Mutating a minibinder against a DUF1642 domain-containing protein from Lentisphaerota

Target sequence: MLKFNEIQEAYDYVAFCNPGEAAAYVGKEQGRVVLIPSEMAADDQEIQAAYREIEEGEWLQIPDKYDLGLGKELVFRFAAGRLSGPEQDKVERIFSHRGAYGNWKDFLCERGLLQEWYDFSEQAEVEALKDWLDFNQVTYEDENGNVVTPSPKEW

Starting binder sequence: MKKVPAFLDENGKIYAEYDGKRYYPKDDDGPIRVLKFKGKVIAKVYDEDGNVIQFVKSATLEELKQ

Structure prediction before any mutation:
């Protein structure tokens, strides 16, 4: 049985790496999560073994944060629900410069919103990955041990 | 291996600490990034130019404190 926690762990690993440095796959029929690890984290044998496992059969690549809209789009989604118009303009200016996320964290800390942002981000990640699994008709065990079956497809 | 100041918060979430700030796994803006993966810690330490100068591919929290 595919476990959501393993899928999320693989997603987090790939997100931790630089773009293109790692990848992760879900085998719906195989019941497996396969990580193609970073060259910095694994030797050639580990990397080649991972590629061989996904070489045959059907494998779904786990989307990255940009595919899921969990980059700066998520920042503006959080801001739209919680900040004034002028504050949203300031957030837009923050994200037009280098060091945006550091300045964003300072901005949130000044307003007592930093923990709420972390909780929002975590919830958004979980929801996005579960939506992706449902869209691809994947059955999995959620973080509480409940089996989740996909929604029926519309004809 | 250079000491990497990694900790668990009150909810068991891993973070790195640098200059009085916490850097959680999704925080890519700090000089130290940490991730908990398969019960172990992965860590990256960056220089001021953004180059990785240390990579820990698998360690316990105790090993990182050395």
């Amino acid at each position: 049985m595919l476990k959501f926690n393993e899928i999320q762990e693989a997603y987090d690993y790939v997100a931790f790496c630089n773009p293109g440095e790692a990848a992760a796959y879900v085998g719906k029929e195989q019941g497996r999560v396969v990580l193609i690890p970073s060259e910095m984290a694994a030797d050639d044998q580990e990397i080649q073994a991972a590629y061989r496992e996904i070489e045959e059969g059907e494998w779904l690549q786990i989307p990255d944060k940009y595919d899921l809209g969990l980059g700066k789009e998520l920042v503006f989604r959080f801001a739209a629900g919680r900040l004034s118009g002028p504050e949203q303009d300031k957030v837009e200016r923050i994200f037009s410069h280098r060091g945006a996320y550091g300045n964003w964290k300072d901005f949130l800390c000044e307003r007592g919103l930093l923990q709420e942002w972390y909780d929002f981000s975590e919830q958004a990640e979980v929801e996005a990955l579960k939506d992706w699994l449902d869209f691809n008709q994947v059955t999995y065990e959620d973080e509480n041990g409940n089996v989740v079956t996909p929604s029926p497809k519309e004809w | 291996m250079k000491k990497v100041p990694a900790f668990l918060d009150e909810n068991g979430k891993i973070y790195a600490e640098y200059d009085g700030k916490r850097y959680y796994p999704k925080d890519d803006d700090g000089p130290i990034r940490v991730l908990k993966f398969k019960g172990k810690v992965i860590a990256k330490v960056y220089d001021e130019d953004g180059n990785v100068i240390q990579f820990v591919k698998s360690a316990t929290l105790e090993e990182l404190k050395q």

All structures and outcomes here were predicted by computer and assessed at the binding interface, not measured.

1. With K57R, the binder was predicted to bind far less readily than the starting design, the first reference. K57, on the binder's sixth strand, had rested against target A41, but the mutant could not be placed reliably on the target. Arginine keeps the charge, so its bulkier tip may have been the problem, though no contacts were available to confirm that.

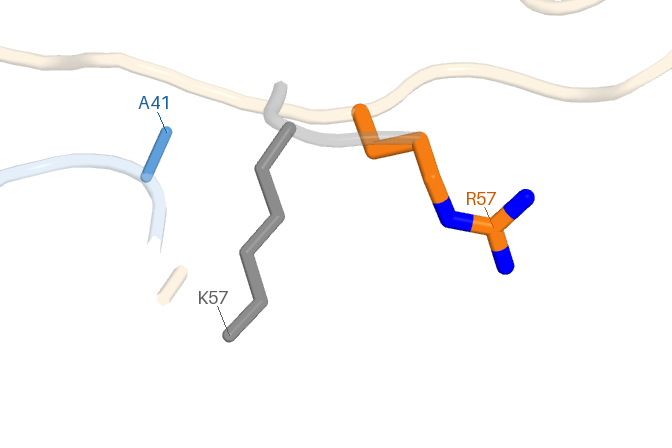
Binder mutation K57R near target A41, with the old side chain gray, the new one orange and target residues blue. In every panel, a dashed line is a polar contact in that particular model; a bond that most other predictions lack is treated as absent in the text.

2. When F37V was applied, predicted binding went down. F37, on the binder's fourth strand, had lain against target E9, Y13 and L35. The mutant gave no trustworthy model of the complex. A short, branched valine presumably could not cover the patch that the phenyl ring had covered.

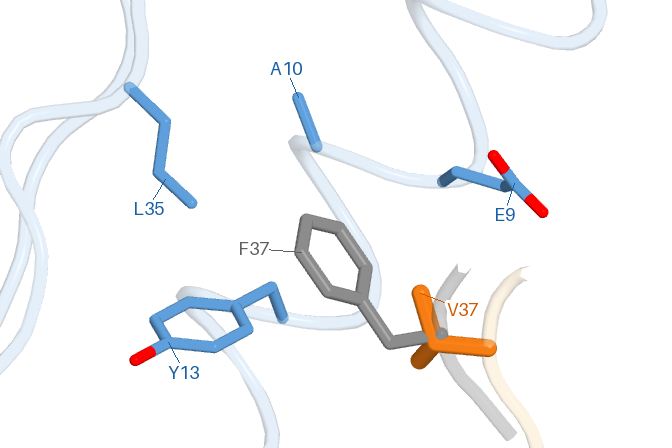
Binder mutation F37V with target E9, A10, Y13 and L35.

3. D28E left the binder gripping the target more tightly in the prediction. This loop residue kept its salt bridge to target K65 and now also packed against target Y101, while binder K26 gained contact with target S121 and E122. The extra methylene probably let the side chain touch the ring without giving up its charge partner. This mutant became the reference.

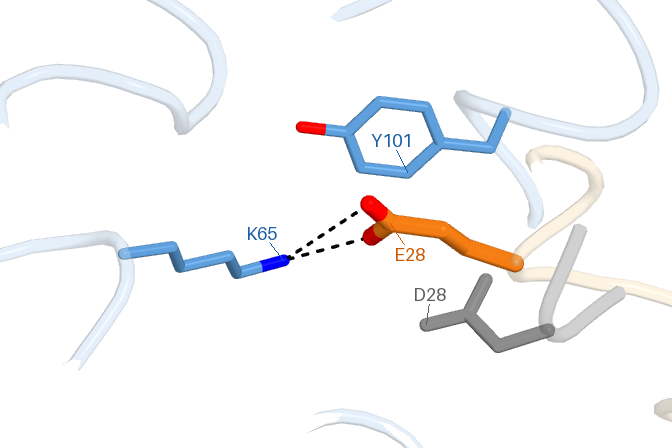
Binder mutation D28E with target K65 and Y101.

4. Versus the new reference, F37M was predicted to be the weaker binder. Methionine still touched target E9 and Y13, but the contact with target L35 was gone. A flexible hydrophobic chain seemed a poor substitute for a broad, rigid ring.

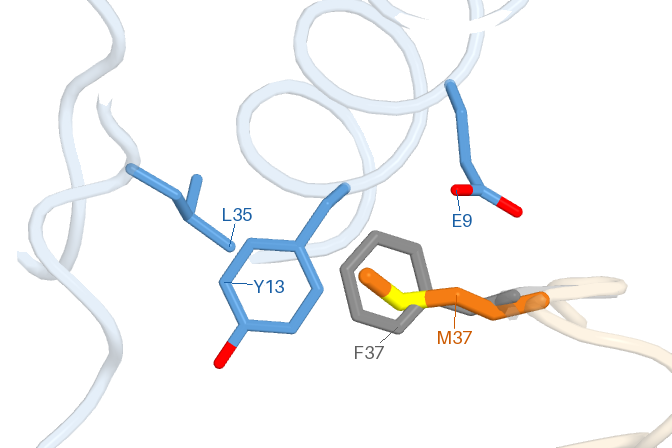
Binder mutation F37M with target E9, Y13 and L35.

5. With D29H included, the binder tracked the reference closely in predicted binding. In the reference, this loop aspartate sat against target G99 and Y101 and hydrogen-bonded to the backbone of A100 and Y101. Histidine gave up those bonds and lay against target Y101, G102 and K105 instead. The new packing may have offset the loss. D29 stayed.

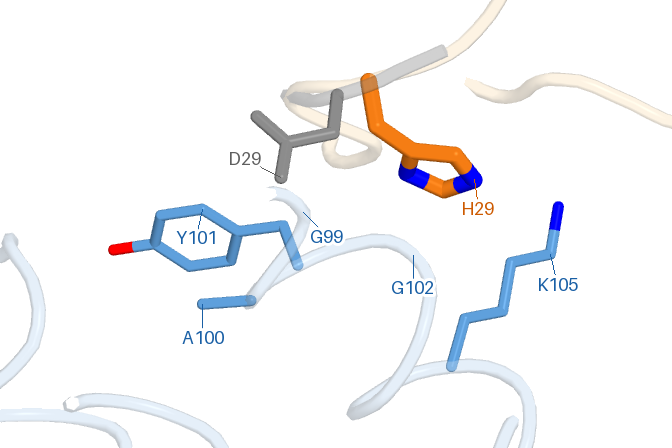
Binder mutation D29H with target G99, A100, Y101, G102 and K105.

6. For F37L, the computed call was that binding went down. Like methionine, leucine reached target E9 and Y13 but missed L35. With valine, methionine and leucine all falling short, hydrophobicity alone looked insufficient, and the size and flat shape of phenylalanine probably mattered.

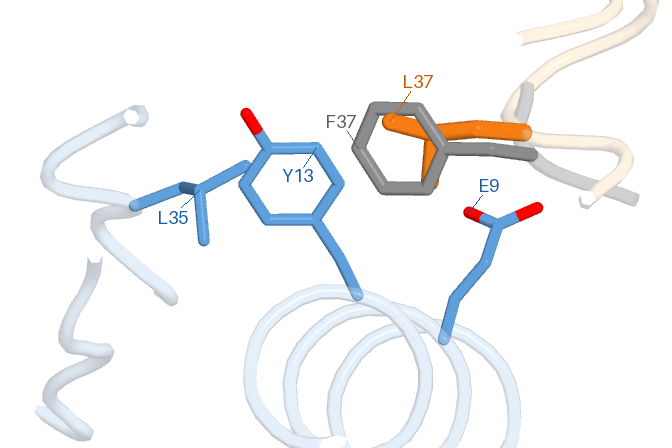
Binder mutation F37L with target E9, Y13 and L35.

7. Carrying A43V, the binder was predicted to engage the target more readily. This fifth-strand position only grazed target F16 before and after, and neighboring binder I42 lost its contact with target Y13, so the contacts did not explain the gain. Valine favors strands more than alanine does and may have steadied this one. The mutation joined D28E in the reference.

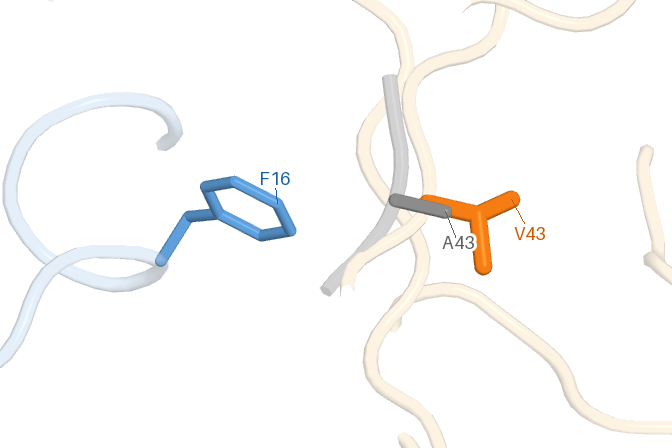
Binder mutation A43V near target F16.

8. Once D27Q was introduced, predicted binding fell steeply. In its binder loop, D27 had packed against target K105 and Y118, forming a salt bridge with the lysine and a hydrogen bond with the tyrosine. Neutral glutamine kept only packing and a backbone hydrogen bond with Y118. Binder R22, Y24 and K13 also lost their links to target K105, Y118 and D119, respectively, although binder K26 found a salt bridge with target D12. The short, charged aspartate probably anchored this whole region.

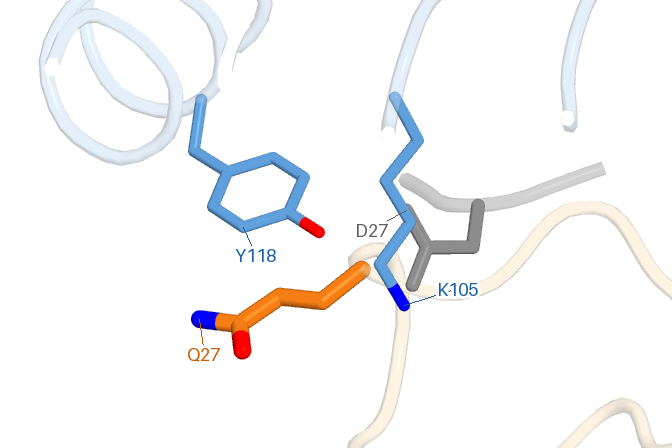
Binder mutation D27Q with target K105 and Y118.

9. K44R left the binder holding the target more tightly, as modelled. On the fifth strand, the lysine had packed against target F16 and hydrogen-bonded to its backbone. Arginine lost that bond but touched both F16 and C17, formed a salt bridge with target E21 and hydrogen-bonded to target S38. Binder Y46 also gained a hydrogen bond to target N18. The guanidinium group likely helped by serving several polar partners at once. K44R was added to the reference.

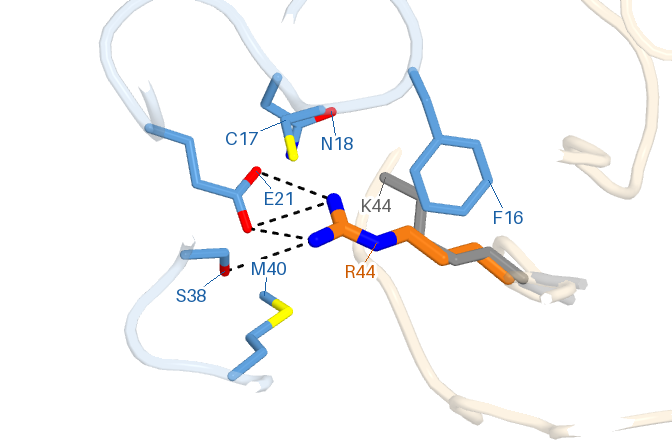
Binder mutation K44R with target F16, C17, N18, E21, S38 and M40.

10. Compared with that reference, E28T was the weaker binder in the prediction. Threonine only brushed target K65 and Y101, losing the glutamate's salt bridge and packing. Hydrogen bonds from binder D9, N11 and K13 to target Q115 disappeared too. Together with D28E, this suggested that the position benefited from both negative charge and reach.

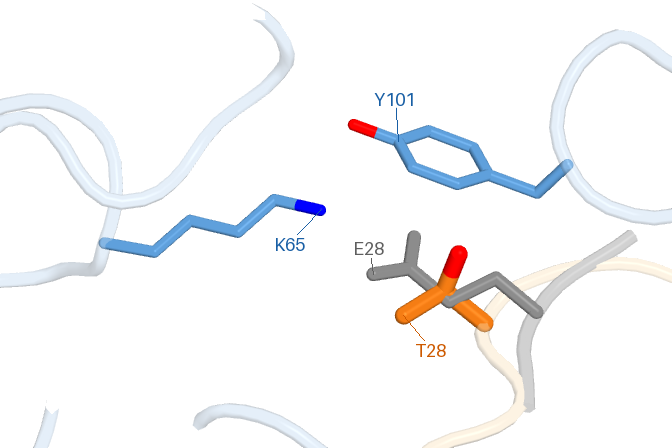
Binder mutation E28T with target K65 and Y101.

11. With D29K present, the binder was expected to underperform the reference. Lysine hardly met target Y101 and lost the aspartate's hydrogen bonds to the target backbone. Binder D9 and K13 lost their hydrogen bonds to target Q115, and K13 left target Y118, despite new packing of K13 on Q115 and binder E28 on target K65. Unlike histidine, lysine offered little local packing in return, and its charge may have been unwelcome near target K105.

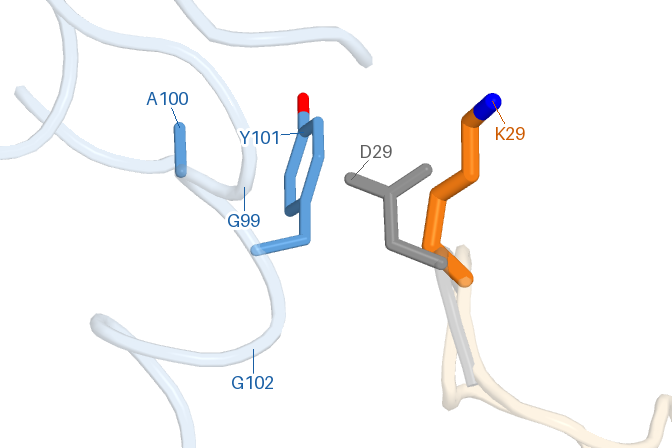
Binder mutation D29K with target G99, A100, Y101 and G102.

12. The prediction for K26Y was that binding dropped. At this loop position, tyrosine preserved the packing against target Y118, S121 and E122 but could not make the lysine's salt bridges to E122 and E125. Binder K13 picked up a salt bridge with E122 while losing its hydrogen bond to target Q115. This acidic stretch of target helix appeared to need a positive charge as well as surface coverage.

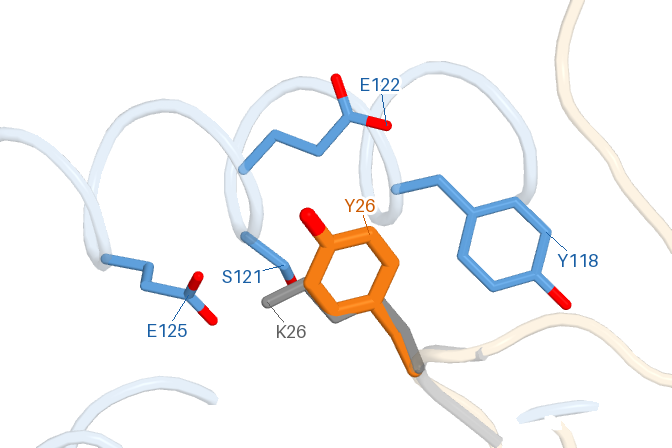
Binder mutation K26Y with target Y118, S121, E122 and E125.

13. With Y23A, the binder was predicted to bind much less readily. This third-strand position made only glancing contact with target K105 as either residue, so the damage was probably indirect. Binder D27 stopped packing against target Y118, and binder D9 and K13 lost their hydrogen bonds to target Q115, though binder E28 gained packing on target K65. The tyrosine may have supported the binder's fold and the nearby loop.

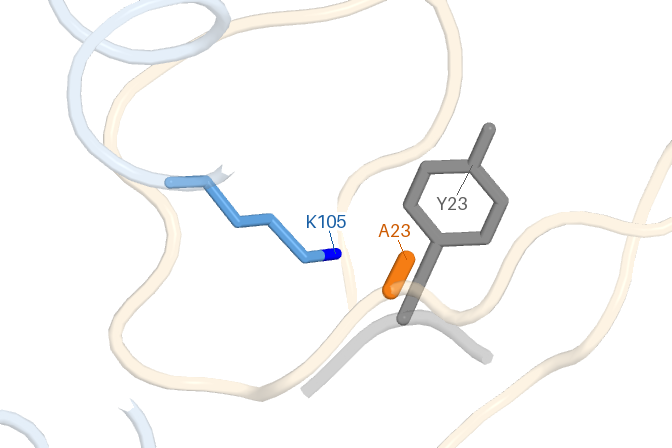
Binder mutation Y23A near target K105.

14. When E48D was applied, predicted binding stayed flat. Neither side chain at this binder loop position made lasting contact with the target, so shortening it while keeping the charge had little to disturb. The reference kept E48.

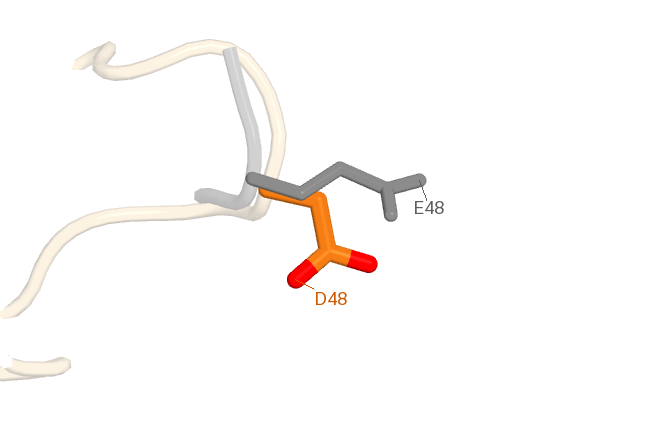
Binder mutation E48D, with no target residue close enough to draw.

15. K38S left the binder about as tightly bound in the model. This loop residue hydrogen-bonded to target E9 through its own backbone, and serine did the same, which probably explained why the lysine side chain was dispensable. The mutation was not carried forward.

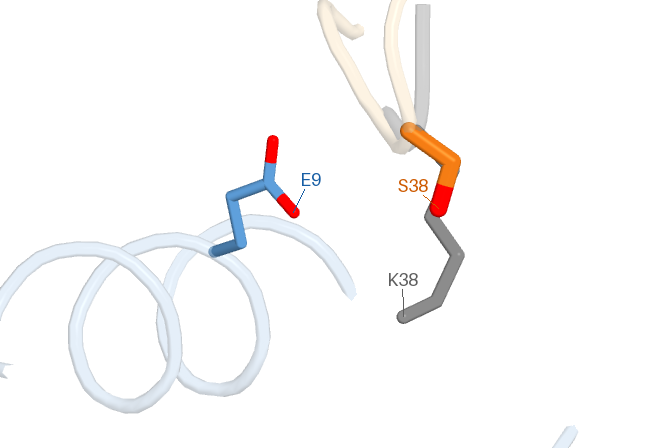
Binder mutation K38S with target E9.

16. Next to the reference, Y24W was predicted to be an equally good binder. The larger ring kept this loop position's contact with target Y118 and also reached target K105. Meanwhile, binder D9 and K13 lost their hydrogen bonds to target Q115, and binder N11 and K13 packed against it instead. The changes may have balanced out, and losing those bonds was evidently not always costly. Y24 stayed.

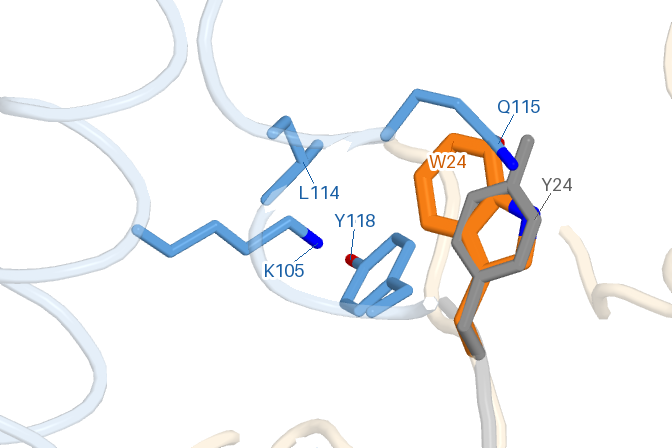
Binder mutation Y24W with target K105, L114, Q115 and Y118.

17. For R33E, the computed verdict was that binding went sharply down. R33, on the binder's fourth strand, had lain against target F16, and the mutant yielded no dependable bound structure. Arginine can lay its long chain and flat, positive tip against an aromatic ring. A shorter, negative glutamate plausibly could not, although charge and shape were not tested separately.

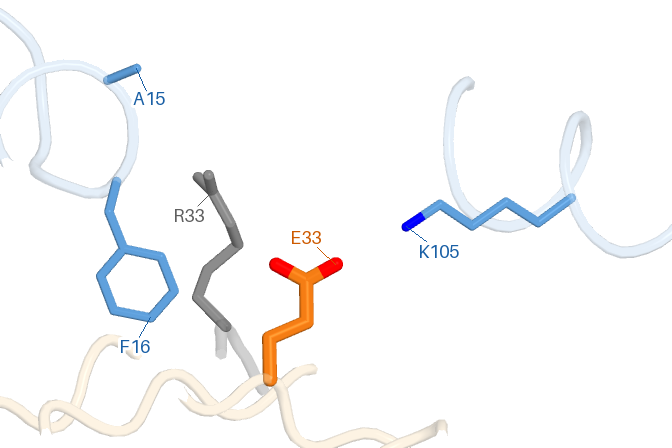
Binder mutation R33E with target A15, F16 and K105.

The best design overall was the mutant from step 9, carrying D28E, A43V and K44R. Its interface was modelled with confidence, and it was predicted to bind far better than the starting design.

Final binder sequence: MKKVPAFLDENGKIYAEYDGKRYYPKDEDGPIRVLKFKGKVIVRVYDEDGNVIQFVKSATLEELKQ

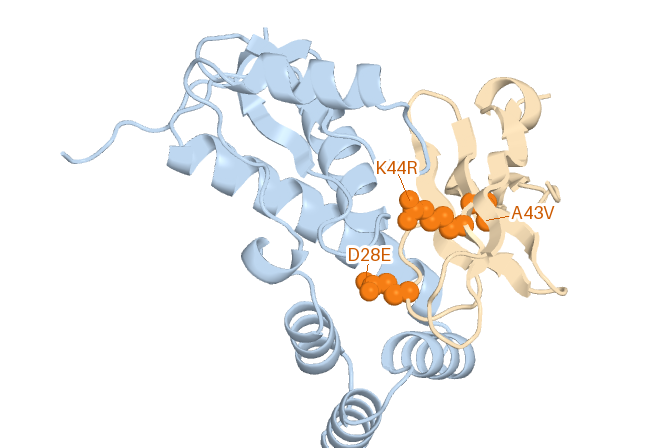
The final complex, with the target pale blue, the binder pale orange and side chains that differ from the start as orange spheres.

For this target, the predictions favored a binder that covered two regions. Around target Y13 and F16, they favored phenylalanine at binder position 37 to span E9, Y13 and L35, and arginine at 33 against F16. Arginine at binder 44 did better than lysine, reaching target E21 and S38. Binder L35 and I42 added hydrophobic contact here but were never varied.

In the other region, the predictions favored a binder loop with matched charges: lysine at 26 for target E122 and E125, aspartate at 27 for K105 and Y118, and glutamate at 28 for K65 and Y101. Binder position 29 accepted aspartate or histidine, and 24 accepted tyrosine or tryptophan. Binder Y23 and V43 were favored despite scarcely touching the target, perhaps as structural support, while 38 and 48 tolerated the substitutions tried.

The changes to avoid, by these predictions, were neutralizing binder positions 26 to 28, putting lysine at 29 or glutamate at 33, and replacing the rings at 23 or 37 with aliphatic side chains. Even the conservative K57R fared very badly in the starting design, so similar chemistry was no guarantee of a similar predicted result.